# Editing a nanobody against CutA

The target is the divalent-cation tolerance protein CutA from Candidatus Buchananbacteria.

Target sequence: MLVVINVTCRNRKEATVIARALLKKKLVACVNLAPVDSVYWWENKLVTSRETALACKTVARNVHAAMKLIEQLHSYGVPVITVEKVIANKKALDWAANVTNH

Starting nanobody, numbered sequentially along the chain: QVQLQESGGGLVQAGGSLRLSCAASGSTFKFAGMGWYRQAPGKQRELVAHSALREPPKYADSVKGRFTISRDNAKNTVYLQMNSLKPEDTAVYYCNAILRVIGDHTIDYWGQGTQVTVSS

All structures and effects on binding described here are computed predictions, not measurements.

## Design 1

The binder's CDR3 receives two edits, R to P at position 100 and I to N at position 107. Predicted engagement of the target wanes sharply.

In the incumbent, the best design so far, R100 packs against target R10, S75 and Y76 and shares a backbone hydrogen bond with G77, while I107 lies against target W42. The variant has no reliable pose. Proline restricts the backbone and asparagine offers little nonpolar surface, so either edit could be responsible.

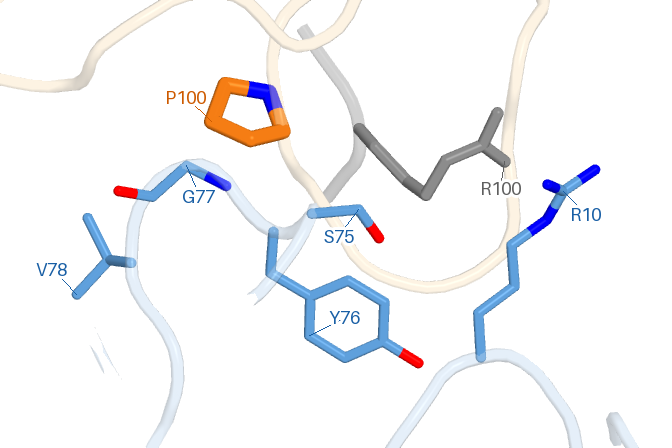
R to P at position 100, laid onto the earlier pose near target R10, S75, Y76 and G77, with the old side chain gray, the new one orange and target residues blue. Here and below, any dashes link polar atoms that lie close in one sampled model; some don't hold up in repeat predictions, and the text doesn't count them.

## Design 2

R to F at position 100, with I to V at position 102, makes for a much worse predicted binder.

The incumbent's I102 rests on target Y40, E51 and Y76. Valine shortens that reach, while phenylalanine replaces a flexible chain with a rigid ring. Both may spoil the fit, but the model cannot place the variant with confidence.

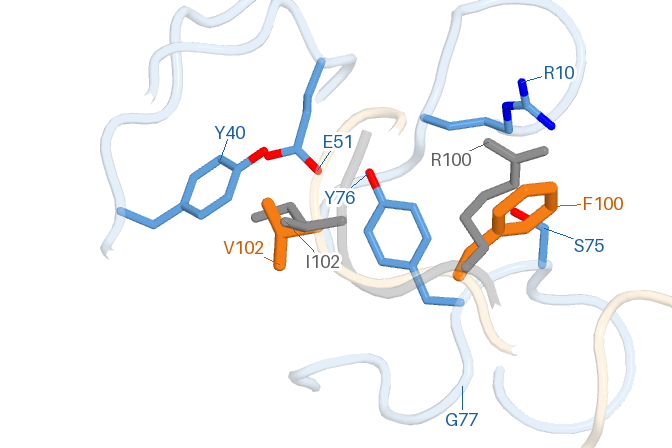
R to F at position 100 and I to V at position 102, near target R10, Y40, E51 and Y76.

## Design 3

R to H at position 54 in CDR2, with I to H at position 102, is predicted to disfavor binding.

Binder R54 forms a salt bridge with E14 on a target helix, packs on V17 and hydrogen-bonds to the L73 backbone. H54 keeps the last two contacts but loses the salt bridge. H102 gains hydrogen bonds to target Y40 and E51 but leaves Y76. The new bonds apparently do not repay these losses.

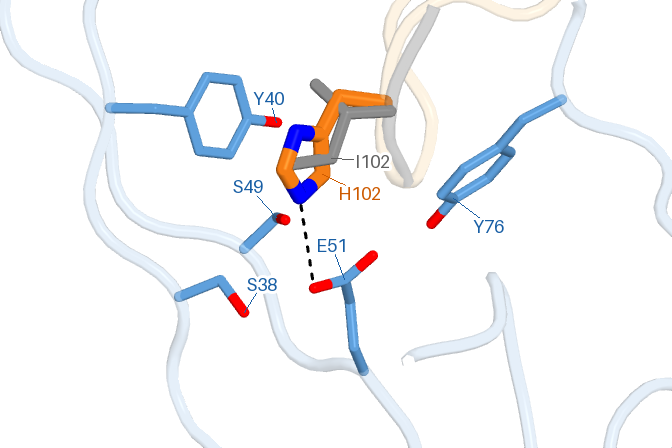
I to H at position 102, near target Y40, E51 and Y76.

## Design 4

When I to Y at position 102 and D to W at position 104 are modeled, the complex is greatly destabilized.

No dependable pose emerges. Tryptophan cannot reproduce the salt bridge from binder D104 to target R10, and two large rings may crowd the tip of CDR3.

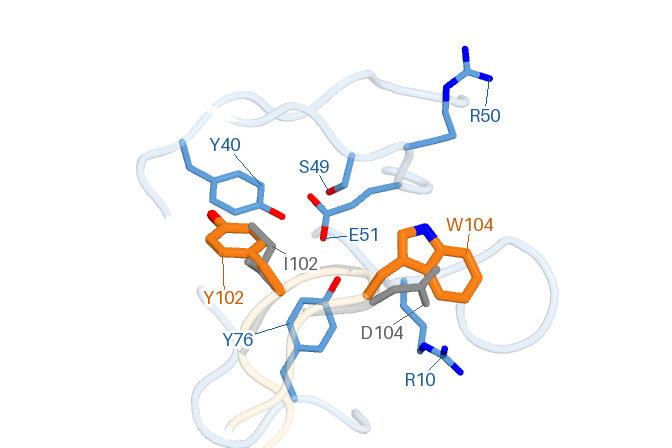
I to Y at position 102 and D to W at position 104, near target R10, Y40, E51 and Y76.

## Design 5

With G to I at position 103 and H to F at position 105, predicted engagement falls steeply.

In the incumbent, the G103 backbone hydrogen-bonds to target Y76. H105 hydrogen-bonds to target Y40 and packs on the strand residues Y40, W42 and V47. Isoleucine may forbid a turn that glycine allows, and phenylalanine lacks histidine's hydrogen-bonding nitrogens. The variant's placement is too uncertain to separate these explanations.

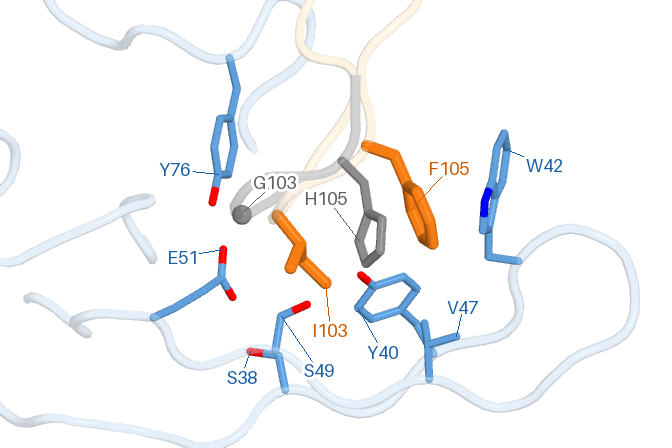
G to I at position 103 and H to F at position 105, near target Y40, W42, V47 and Y76.

## Design 6

R to D at position 100, with H to I at position 105, is expected to give a far weaker binder.

Binder R100 sits close to the like charge of target R10, so an acid looks attractive, yet the model finds no convincing pose. Aspartate may be too short to preserve the packing, and isoleucine gives up the side-chain hydrogen bond to target Y40.

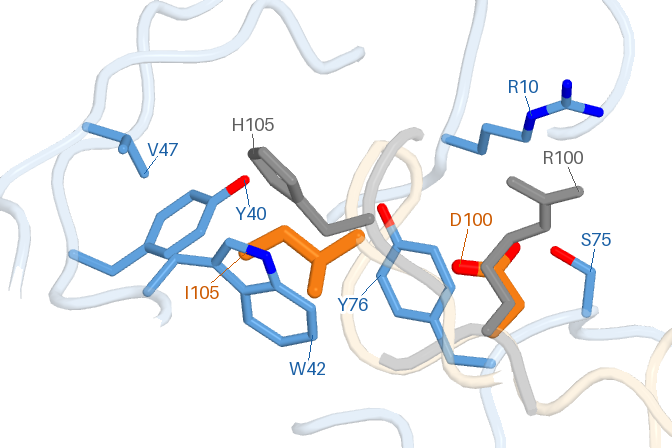
R to D at position 100 and H to I at position 105, laid onto the earlier pose near target R10, Y40, W42 and Y76.

## Design 7

F to W at position 29 in CDR1, with L to I at position 53 in CDR2, has a roughly neutral predicted influence on binding.

W29 packs on target V78 as F29 does. L53 rests against target S75, whereas I53 only grazes residues 73 to 75. These conservative edits seem tolerated, but the incumbent stays.

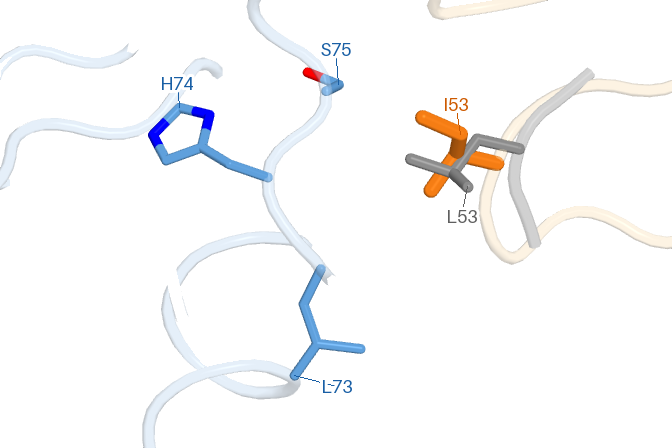
L to I at position 53, near target L73, H74 and S75.

## Design 8

A to Y at position 32 in CDR1 and D to Y at position 104 strongly destabilize the modeled complex.

The pose is again unresolved. Binder A32 only brushes target S75, and its site may lack room for a ring. As in design 4, an aromatic residue also removes the acid that pairs with target R10.

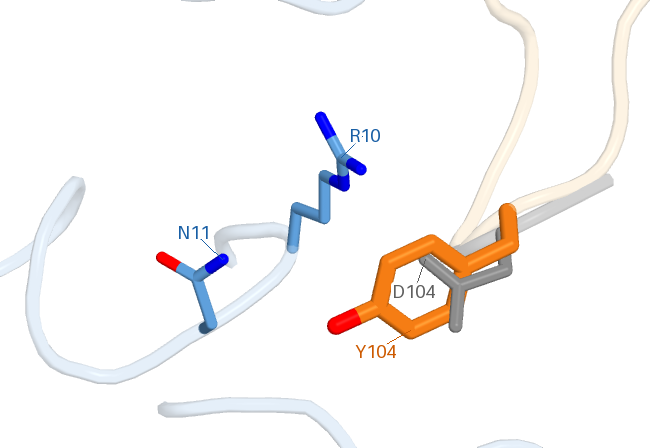
D to Y at position 104, near target R10 and N11.

## Design 9

With K to R at position 30 and I to E at position 102, predicted engagement weakens greatly.

Binder K30 hydrogen-bonds to the backbone of target E71, Q72 and H74, at the end of a helix. Arginine keeps the charge but changes the geometry, while E102 would bring an acid beside target E51. Repulsion is plausible, although there is no trustworthy pose to confirm it.

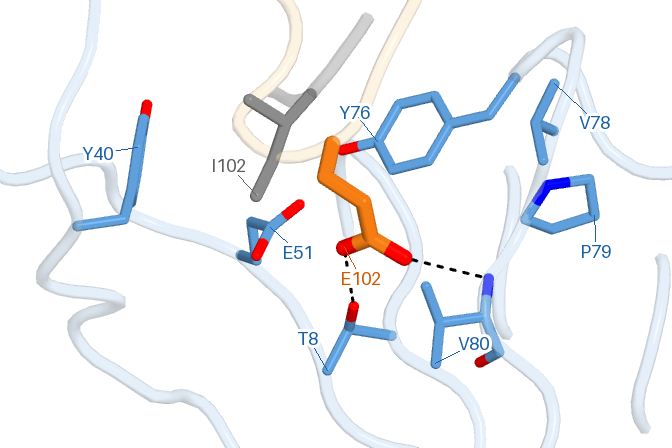
I to E at position 102, near target Y40, E51 and Y76.

## Design 10

K to Y at position 30, with A to S at position 32, makes for a worse predicted binder.

Y30 loses all the lysine's backbone hydrogen bonds and merely skims target G77. S32 touches target S75 as lightly as alanine does. Position 30 is the likelier cause, since lysine's positive tip suits the carbonyls exposed at a helix end.

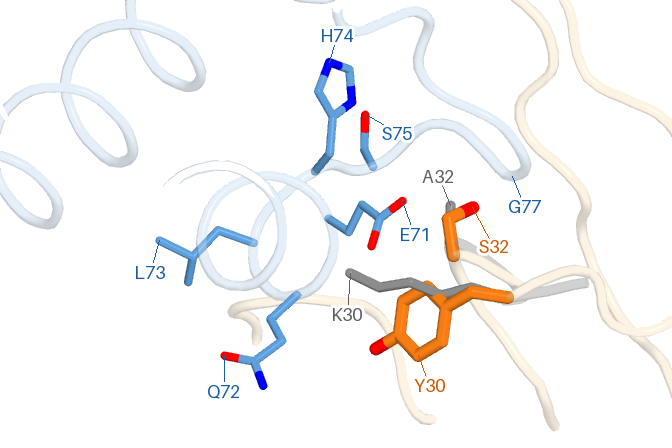
K to Y at position 30 and A to S at position 32, near target E71, Q72, H74 and S75.

## Design 11

L to K at position 99, with I to K at position 102, is predicted to favor binding.

K102 keeps the packing on target Y40, E51 and Y76, and adds a salt bridge to E51 and a backbone hydrogen bond to Y40. Lysine seems to suit this site because its hydrocarbon stem can lie against the rings while its charge meets the acid. K99, like leucine, makes only slight contact with target G77. Binder F29 shifts from target V78 to G77, where K30 now also packs.

The contacts point to position 102, though neither edit is tested alone. Both are carried forward in the new incumbent.

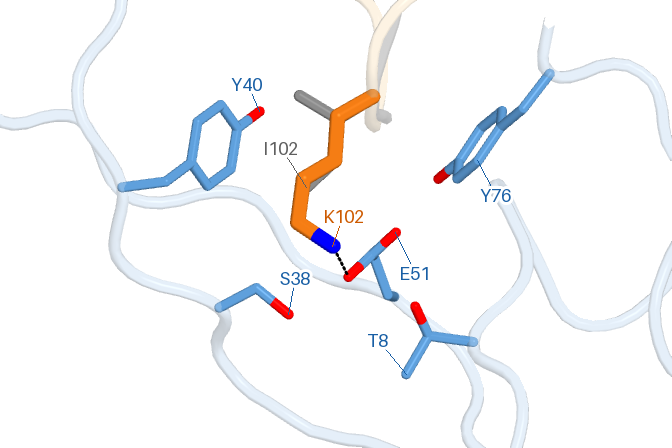
I to K at position 102, near target Y40, E51 and Y76.

## Design 12

When R to L at position 54 and K to G at position 102 are modeled, the complex is heavily destabilized.

L54 retains only the packing on target V17, and G102 only the backbone bond to target Y40. Both salt bridges disappear, as does the packing of binder L53 on S75 and of H105 on Y40. Scattered gains, including a hydrogen bond from H105 to target S49, evidently fail to compensate.

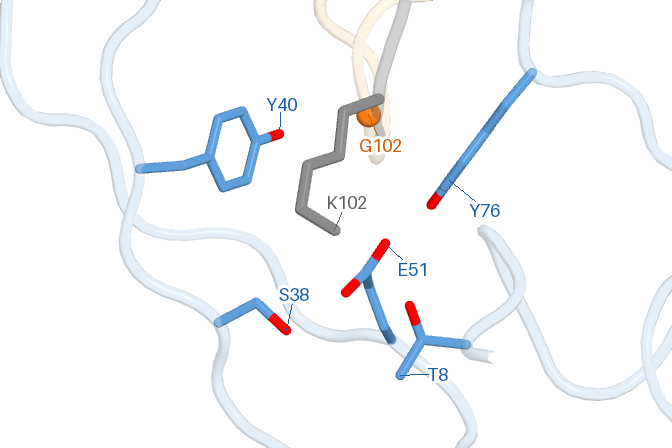
K to G at position 102, near target Y40, E51 and Y76.

## Design 13

With F to S at position 29 and R to Q at position 100, predicted engagement wanes.

Q100 removes the like charge beside target R10 and keeps the backbone bond to G77, but no longer packs on S75. S29 scarcely reaches target G77, and binder K30 stops packing there. Lost packing probably outweighs any electrostatic relief.

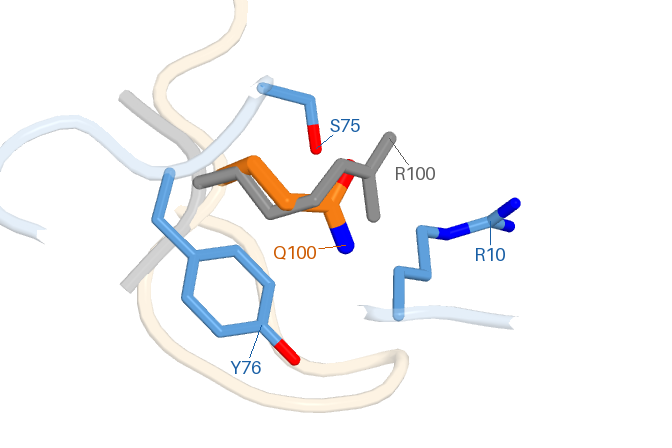
R to Q at position 100, near target R10, S75 and Y76.

## Design 14

R to K at position 54, with K to G at position 99, makes for a far poorer predicted binder.

Neither new residue holds a steady contact, and binder K30 and L53 lose their packing on target G77 and S75. Charge alone seems insufficient at position 54, where arginine's longer, broader end reaches both target E14 and the L73 backbone. G99 may also loosen CDR3.

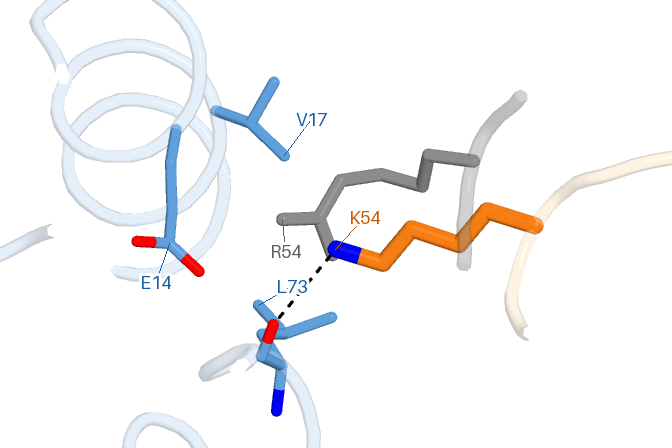
R to K at position 54, near target E14, V17 and L73.

## Design 15

R to S at position 54, with R to Y at position 100, strongly disfavors binding in the model.

Y100 preserves arginine's packing and backbone bond. S54, however, gives up target E14, V17 and L73 for a faint touch on K13, and binder K30 loses its packing on G77. This suggests that position 54 accounts for much of the decline.

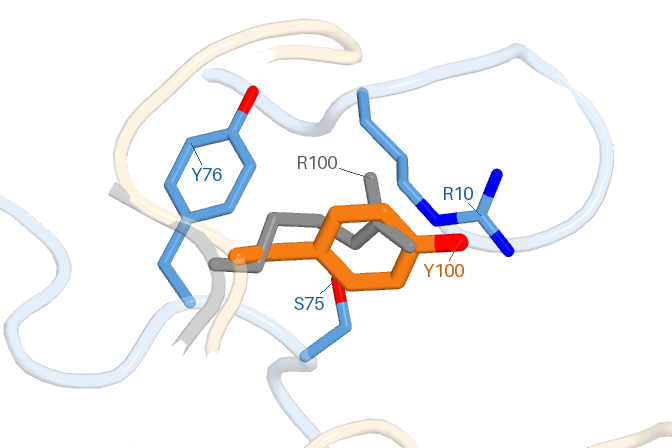
R to Y at position 100, near target R10, S75 and Y76.

## Design 16

When A to S at position 32 and R to L at position 100 are modeled, the complex is stabilized.

L100 keeps the packing on target R10, S75 and Y76 and the backbone bond to G77, without placing a positive charge beside R10. S32 still only brushes target S75, while binder K30 gains a backbone hydrogen bond with G77. Relief of repulsion with packing intact is a reasonable explanation, although serine may contribute. Both edits are kept.

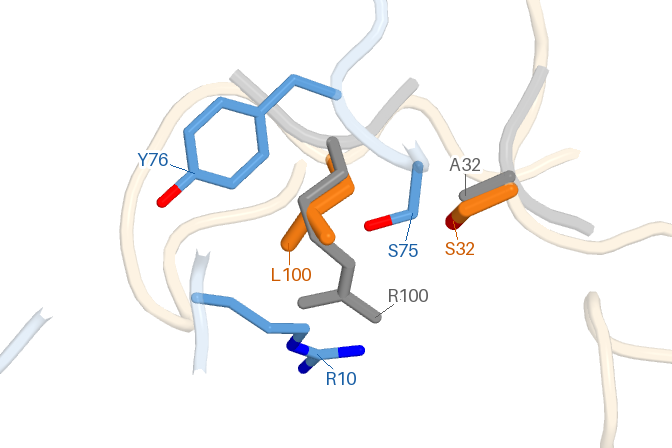
R to L at position 100 and A to S at position 32, near target R10, S75 and Y76.

## What the target wants from a binder

Design 16 is the best overall, carrying S32, K99, L100 and K102. It is predicted to bind better than the starting nanobody, with moderate confidence in its interface.

Final sequence: QVQLQESGGGLVQAGGSLRLSCAASGSTFKFSGMGWYRQAPGKQRELVAHSALREPPKYADSVKGRFTISRDNAKNTVYLQMNSLKPEDTAVYYCNAIKLVKGDHTIDYWGQGTQVTVSS

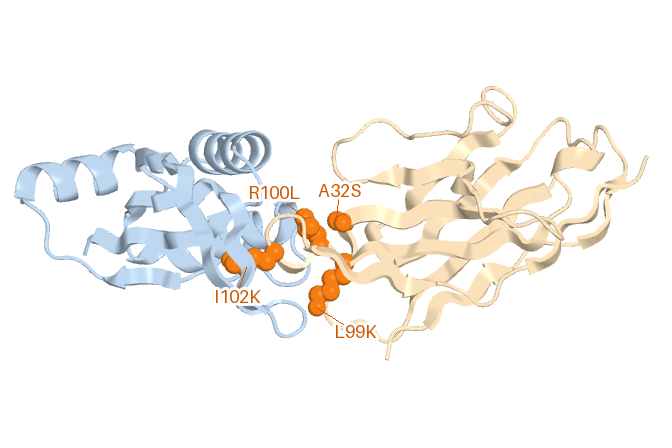
The final complex, with the target pale blue, the binder pale orange and the side chains that differ from the start as orange spheres.

Because every design changes two residues, preferences at single positions remain inferences. The predictions favor complementary charges at three sites: binder R54 against target E14, K102 against E51, and D104 against R10. They also favor lysine at position 30, facing the target backbone around E71 to H74.

Packing supports these polar contacts. At binder position 100, the predictions favor leucine, uncharged and able to cover target R10, S75 and Y76. The best design keeps G103 and H105, with V101, H105 and I107 against target W42. Positions 29 and 53 appear to tolerate similar hydrophobic residues.

The predictions argue against replacing R54, even with lysine, and against an acid or a shortened side chain at position 102. Aromatic residues at position 104 also fare poorly, as do designs that trade away the hydrogen bonds of K30 or H105.